A tryptophan on a helix, with acidic side chains close by, was the landmark of this site on a RelE/ParE family toxin from an Actinomycetota type II toxin-antitoxin system. The binder was a 78-residue miniprotein. All structures and binding effects described here were predicted by computation, and none was measured.

Target sequence: MIIDAPAEFWDWVDRLEVEAMNGSRRAGEKLDLVQALLEELEDLKRAPTKEDETATLKWVRQSRRNLLWRVAHPYREGVAVRLICWFPPRDDETVVVALFAGDKAPIGDVFYDSVGHRADPLIEQWKREVQRSRTNE

Starting binder: MKTKILRIRVYRIKGRRRVFLNIRPKNLPHDEFIAIQRRIAERLKEKDVEEAFEEIERLVEEFRASGIEVILEKVPAD

Structure prediction before any mutation:
């Protein structure tokens, strides 16, 4: 699938890379994990339905407004990075929107309680960016 | 009409067989940007890291020839 994202997501990736270049091992590890999670999304053939969950790709039950998905990596001690993404409902099933990533390890499943609150504004930002690009032609 | 800009940041990840691309458009219609991403994905399909770098350079030349200003960055730098 093609990965799109709101500017805030790419800005965060850029900041993470700067921190890793400045010697942060934690930032370097997060960057590597985020890139692996994005690669898993690229390997998808089409947008999943709720019946298409895997060990690493699951929908977020706590979200109320948008159907959100999380991508996970295999178990790693001390770190549990999750990538939150959204599949546009009117897309031809070839685009996924990466929204944000976070480390679940410090707080466990409480991480998911805030996912809808964090994701919904980013979806609206992405929609505005897409509309702005089309109208600026 | 403002100049179309495409920033392509190419990551080489230790232990991965593929490059990762962070691509950001400016002044580029969304449908054109999605088509560019599909074209890149198709051209890099089944390519290893070295082949992918060569193909990315050819793609960048093609985009520039079509009037897009392309900023190509490799991470880590050469």

At the start, the binder's first two strands and their connecting loop faced the target helices bearing that tryptophan, W10, along with D14, E17, Q35 and E39. The binder's first helix met the target's N-terminal strand at I2 and D4 and reached its C-terminal helix at V130. Each round was built on, and compared with, the best design so far, called the baseline.

## Round 1: A41Q

The substitution A41Q, in the binder's first helix, gave a predicted gain. Alanine had only grazed target I2, whereas glutamine lay against it and hydrogen-bonded to the backbone of target M1. The longer reach and polar tip probably helped secure the target's N-terminus. Q41 entered the baseline.

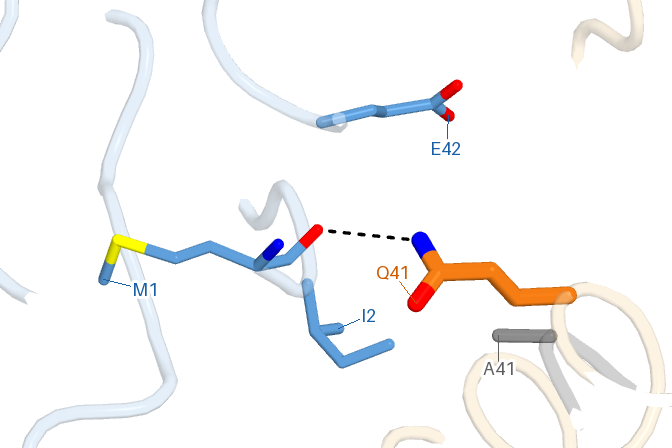
A41Q is shown near target M1, I2 and E42, with the old side chain gray, the new one orange and target residues blue. Only one of the repeated predictions is pictured each time, with dashes for its possible hydrogen bonds; some don't hold up in repeat predictions, and the text doesn't count them.

## Round 2: I13K

With I13K, in the loop between the binder's strands, predicted binding was improved. Isoleucine had rested against target Q35. Lysine hydrogen-bonded to that residue and formed a salt bridge with target D32, suggesting that an amine suited this polar, acidic patch better than a hydrocarbon. K13 was carried forward.

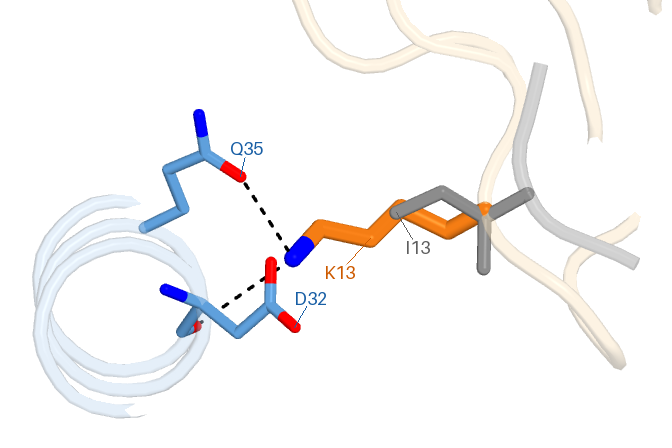
I13K appears beside target D32 and Q35, with the old binder laid onto the new pose.

## Round 3: H30Y

H30Y, at the start of the binder's first helix, was predicted to be deleterious. Histidine had hydrogen-bonded to target D4 and E129. Tyrosine instead leaned on target W126, V130 and R134, with a backbone hydrogen bond to S133, and the binder shifted. The new packing apparently did not repay the lost polar links, and H30 stayed.

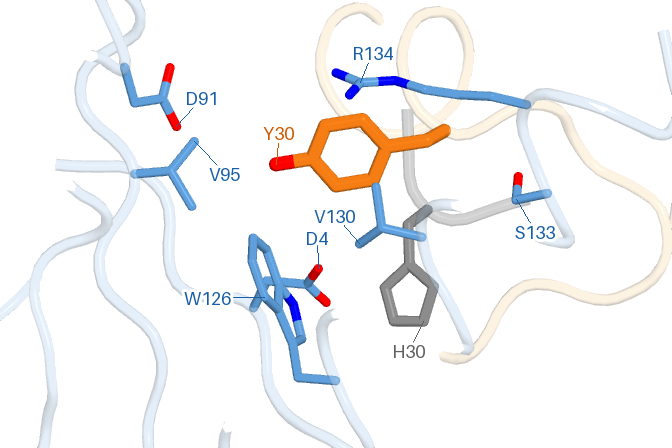
H30Y is shown among target residues including D4, W126, V130, S133 and R134.

## Round 4: F20W

F20W, on the binder's second strand, left predicted binding essentially unchanged. Tryptophan kept phenylalanine's contacts with target Q35 and E39 and also reached L38. There seemed to be room for a larger ring but no clear reward for it, so the baseline retained F20.

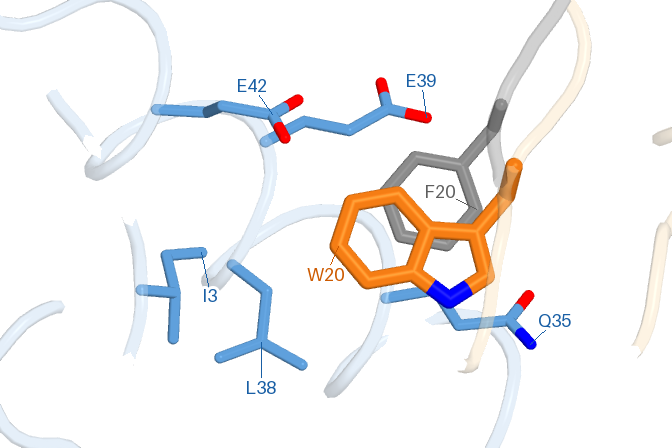
F20W is drawn with target I3, Q35, L38, E39 and E42.

## Round 5: R24F and H30R

Combining R24F, on the second strand, with H30R produced a large predicted loss. Binder R24 had lain against target W10 and V13 while forming salt bridges with D14 and E17. Phenylalanine kept the packing and added target Q35 and L38, but could not pair with the acids. Binder R30 formed a salt bridge with target D4 but lacked histidine's link to E129, and the pose moved. The loss could not be assigned to either substitution, and both were dropped.

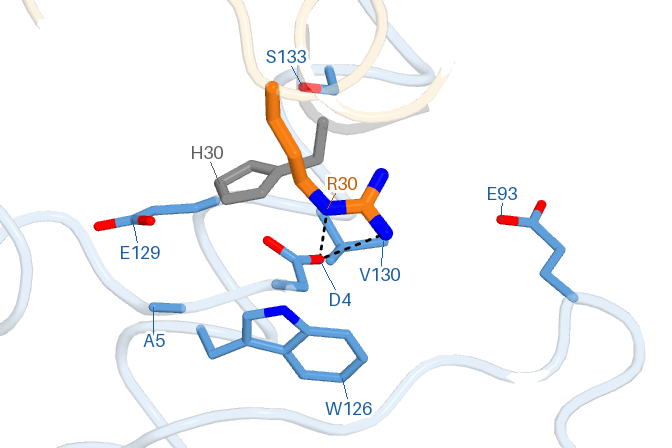
H30R is shown with nearby target residues including D4, E129 and V130.

## Round 6: H30R

On its own, H30R was predicted to destabilize the complex. Arginine paired with target D4, touched V130 and made backbone hydrogen bonds with S133, but the E129 link was again lost and the binder moved. Arginine may have been too long to sit where histidine did. The loss was smaller than in round 5, implying that R24F had added harm there. The baseline stood.

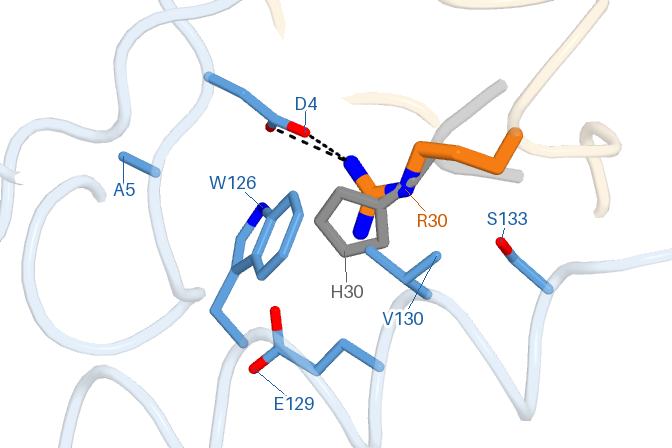
H30R appears with target D4, A5, W126, E129, V130 and S133.

## Round 7: R24K

R24K made a poorer predicted binder and was not kept. Lysine formed salt bridges with target D11 and D14, but gave up arginine's bridge to E17 and its packing against W10 and V13. Positive charge alone therefore seemed insufficient, perhaps because lysine lacks the flat group with which arginine can cover a surface.

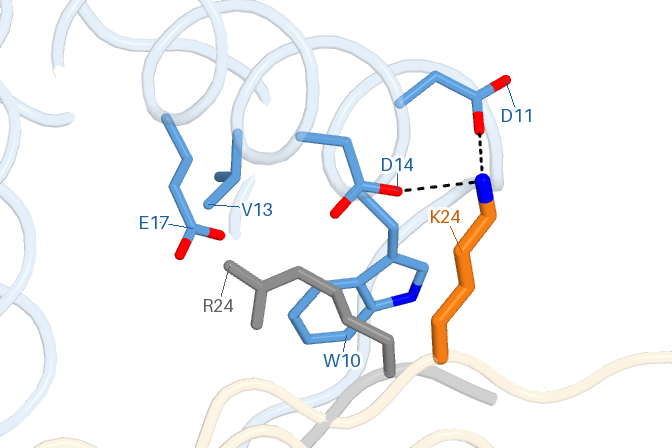
R24K is shown against target W10, D11, V13, D14 and E17.

## Round 8: R24K and Q41R

When R24K was paired with Q41R, predicted binding was reduced. Binder K24 again reached target D11 and D14 at the expense of W10, V13 and E17. Binder R41 stayed against target I2, but its hydrogen bond went to the backbone of E42 instead of M1. Q41R offered no evident rescue of the lysine, and neither was adopted.

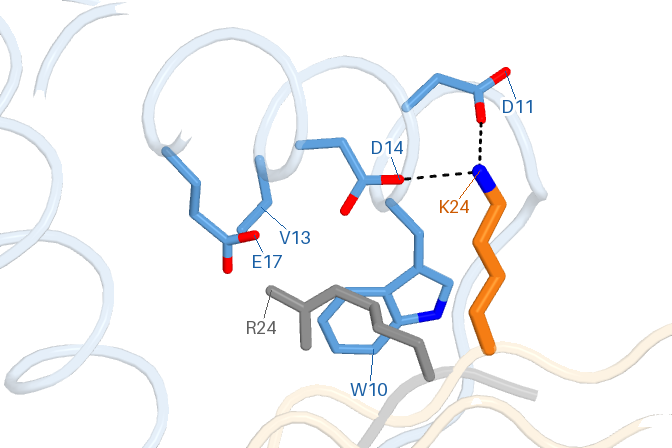
The R24K substitution of this pair is drawn with target W10, D11, V13, D14 and E17.

## Round 9: Q37Y

Q37Y, in the binder's first helix, brought a predicted loss. Glutamine had touched target I2 and hydrogen-bonded to the backbone of I3. Tyrosine lay against both but directed its hydrogen bond to target E42. The pose shifted, and binder H30 lost its hydrogen bond to target D4. A slim amide probably fitted the strand edge better, and Q37 remained.

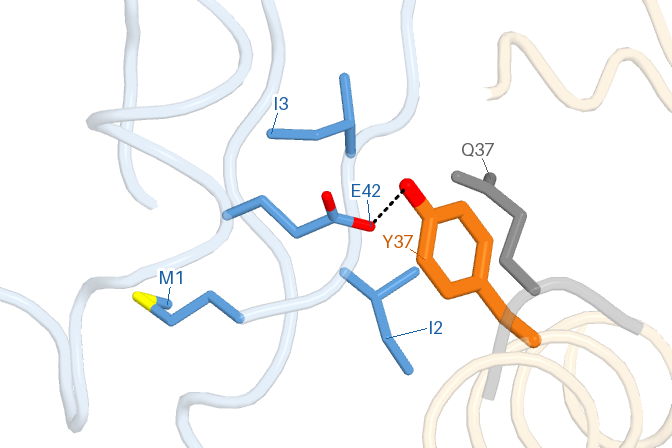
Q37Y is shown beside target M1, I2, I3 and E42.

## Round 10: R24Y and H30R

Together, R24Y and H30R were predicted to be strongly deleterious. In a shifted pose, binder Y24 touched target W10 and hydrogen-bonded to Q35, leaving arginine's former partners D14 and E17. Binder R30 replaced histidine's hydrogen bonds to target D4 and E129 with salt bridges, yet binder D31 and I34 lost hold of target R134 and V95, respectively. Poorer seating of the helix may have outweighed the charge pairing. Both substitutions were discarded.

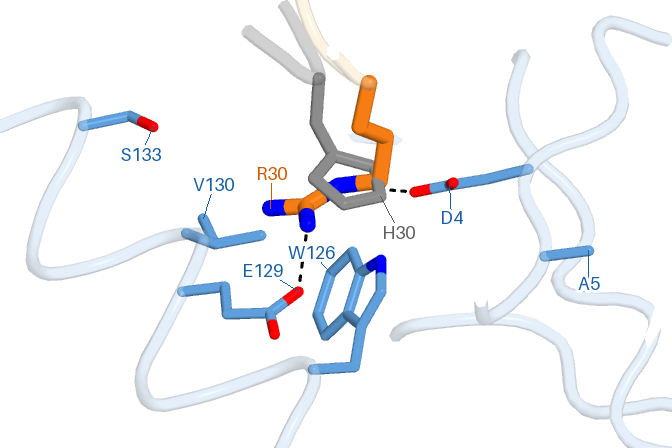
The H30R substitution of this pair appears among target residues including D4, E129 and V130.

## Round 11: R9H and R24Y

Together, R9H, on the first strand, and R24Y were predicted to be strongly beneficial. Binder H9 stayed against target E17, with a hydrogen bond in place of arginine's salt bridge. Binder Y24 likewise gave up salt bridges, but spread across target W10, V13, D14 and E17 and hydrogen-bonded to E17. Binder Y11 also gained contact with that glutamate.

Polar rings plausibly covered this helix better than flexible arginines while still satisfying target E17. Neither substitution was tested alone, and Y24 had sat differently in round 10, so the credit belonged to the pair. Both joined the baseline.

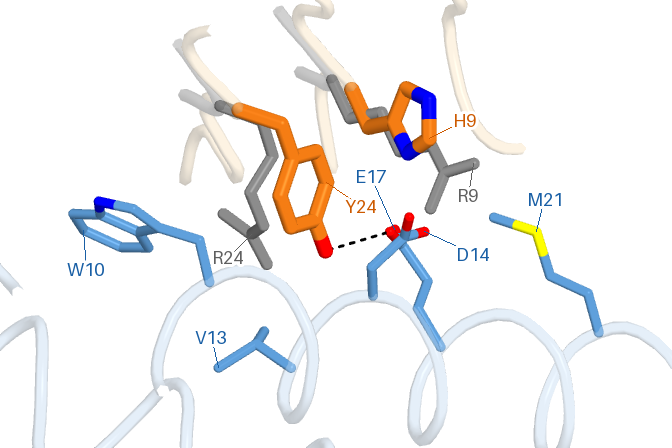
R9H and R24Y are shown with target W10, V13, D14, E17 and M21.

## Round 12: F20Y

F20Y sharply reduced predicted binding. Phenylalanine in the new baseline had contacted target Q35, L38 and E39, of which tyrosine kept only E39. Binder H9 and Y11 also lost their hydrogen bonds to target E17. Since tryptophan had been tolerated, albeit in an earlier baseline, the hydroxyl was a likelier cause than bulk. F20 was retained.

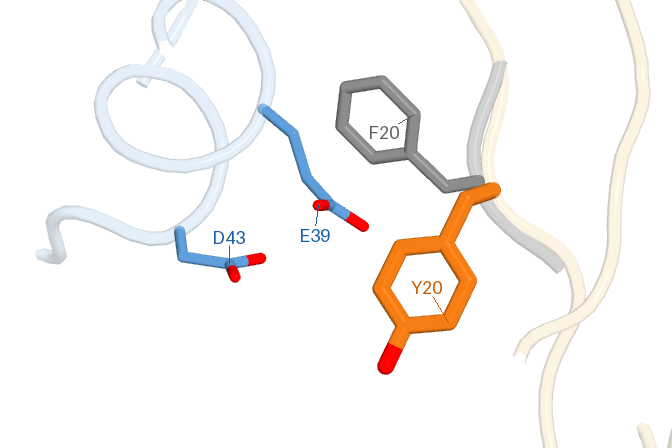
F20Y appears near target E39 and D43, with the old binder laid onto the new pose.

## Round 13: I23H

I23H, on the second strand, yielded a much poorer predicted binder and was set aside. Both side chains made only glancing contact with target W10, so their direct contacts did not explain the result. Binder Y11 lost its hold on target E17 and L31, which may reflect an indirect disturbance of the sheet.

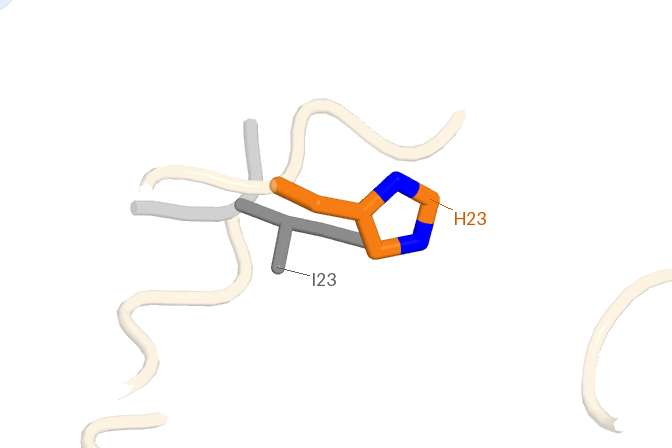
I23H is shown with no target residue close enough to be drawn.

## Round 14: Y11L and F20S

Y11L and F20S, on the first and second strands, were predicted to destabilize the complex greatly. Tyrosine had contacted target E17, L31 and Q35, whereas leucine merely brushed E39. Serine hydrogen-bonded to target E39 but lacked phenylalanine's reach to Q35 and L38, and the binder shifted. Removing both rings probably left the sheet poorly supported, though their separate costs were unresolved. Neither change was kept.

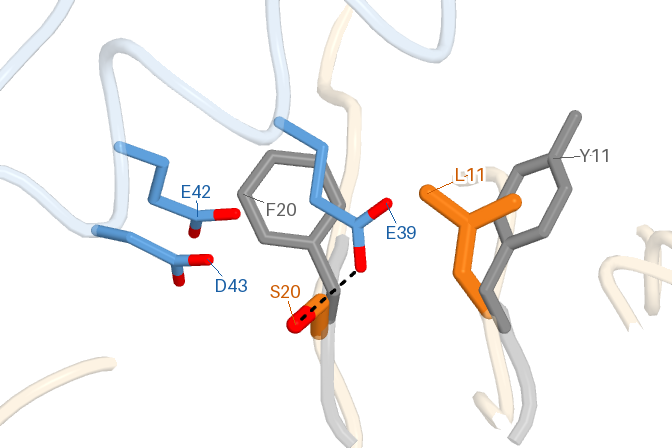
Y11L and F20S are drawn with target E39, E42 and D43, with the old binder laid onto the new pose.

## Round 15: H30L

H30L led to a large predicted loss. Leucine settled against target W126 and V130 but could not reproduce the hydrogen bonds to D4 and E129. Taken with tyrosine and arginine, this suggested that the position needed both histidine's compact shape and its polarity. H30 stayed in place.

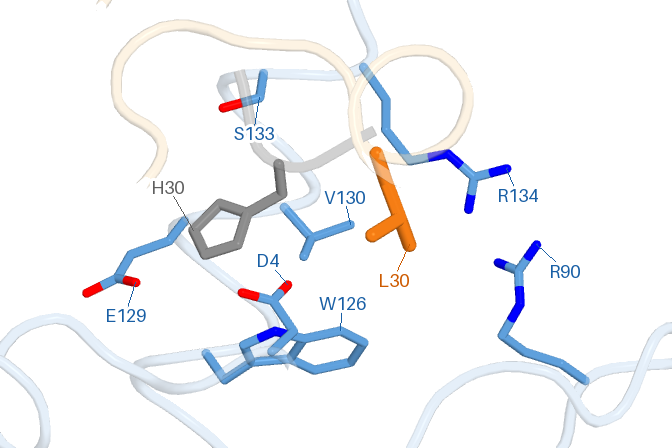
H30L is shown among target residues including D4, W126, E129 and V130.

## Round 16: F33G

F33G, in the binder's first helix, was predicted to be highly deleterious. Phenylalanine had rested on target W10, while glycine made no lasting contact with the target. Lost aromatic packing was a likely cause, possibly compounded by glycine's tendency to loosen helices. The baseline kept F33.

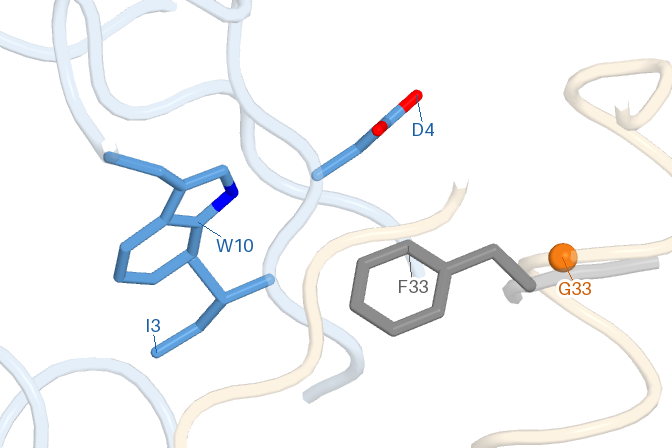
F33G appears with target I3, D4 and W10.

## What the predictions favored

The best design was the baseline from round 11, carrying R9H, I13K, R24Y and A41Q. It was a far better predicted binder than the start, with a confidently modelled interface.

Final binder: MKTKILRIHVYRKKGRRRVFLNIYPKNLPHDEFIAIQRRIQERLKEKDVEEAFEEIERLVEEFRASGIEVILEKVPAD

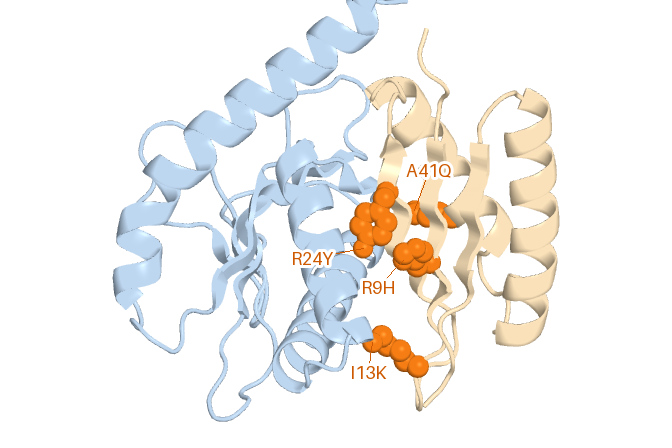
The whole final complex is shown with the target pale blue, the binder pale orange and the side chains that differ from the start as orange spheres.

Around target W10 and E17, the predictions favored rings on the binder: F33 against the tryptophan, and H9 and Y24, as a pair, hydrogen-bonding to the glutamate alongside Y11. Facing target Q35, L38 and E39, binder position 20 did best with an aromatic side chain lacking a hydroxyl. Positive charge was favored at binder K13, near target D32. Binder R7, R16, R18 and R38 also formed salt bridges but were never varied.

Along the binder's helix, the predictions favored well-placed hydrogen bonds: histidine at position 30 between target D4 and E129, and glutamines at 37 and 41 against the target's N-terminal backbone. They argued against tyrosine, arginine or leucine at binder position 30, lysine at 24, tyrosine at 20 or 37, histidine at 23, and removing the rings at 33 or at 11 and 20 together.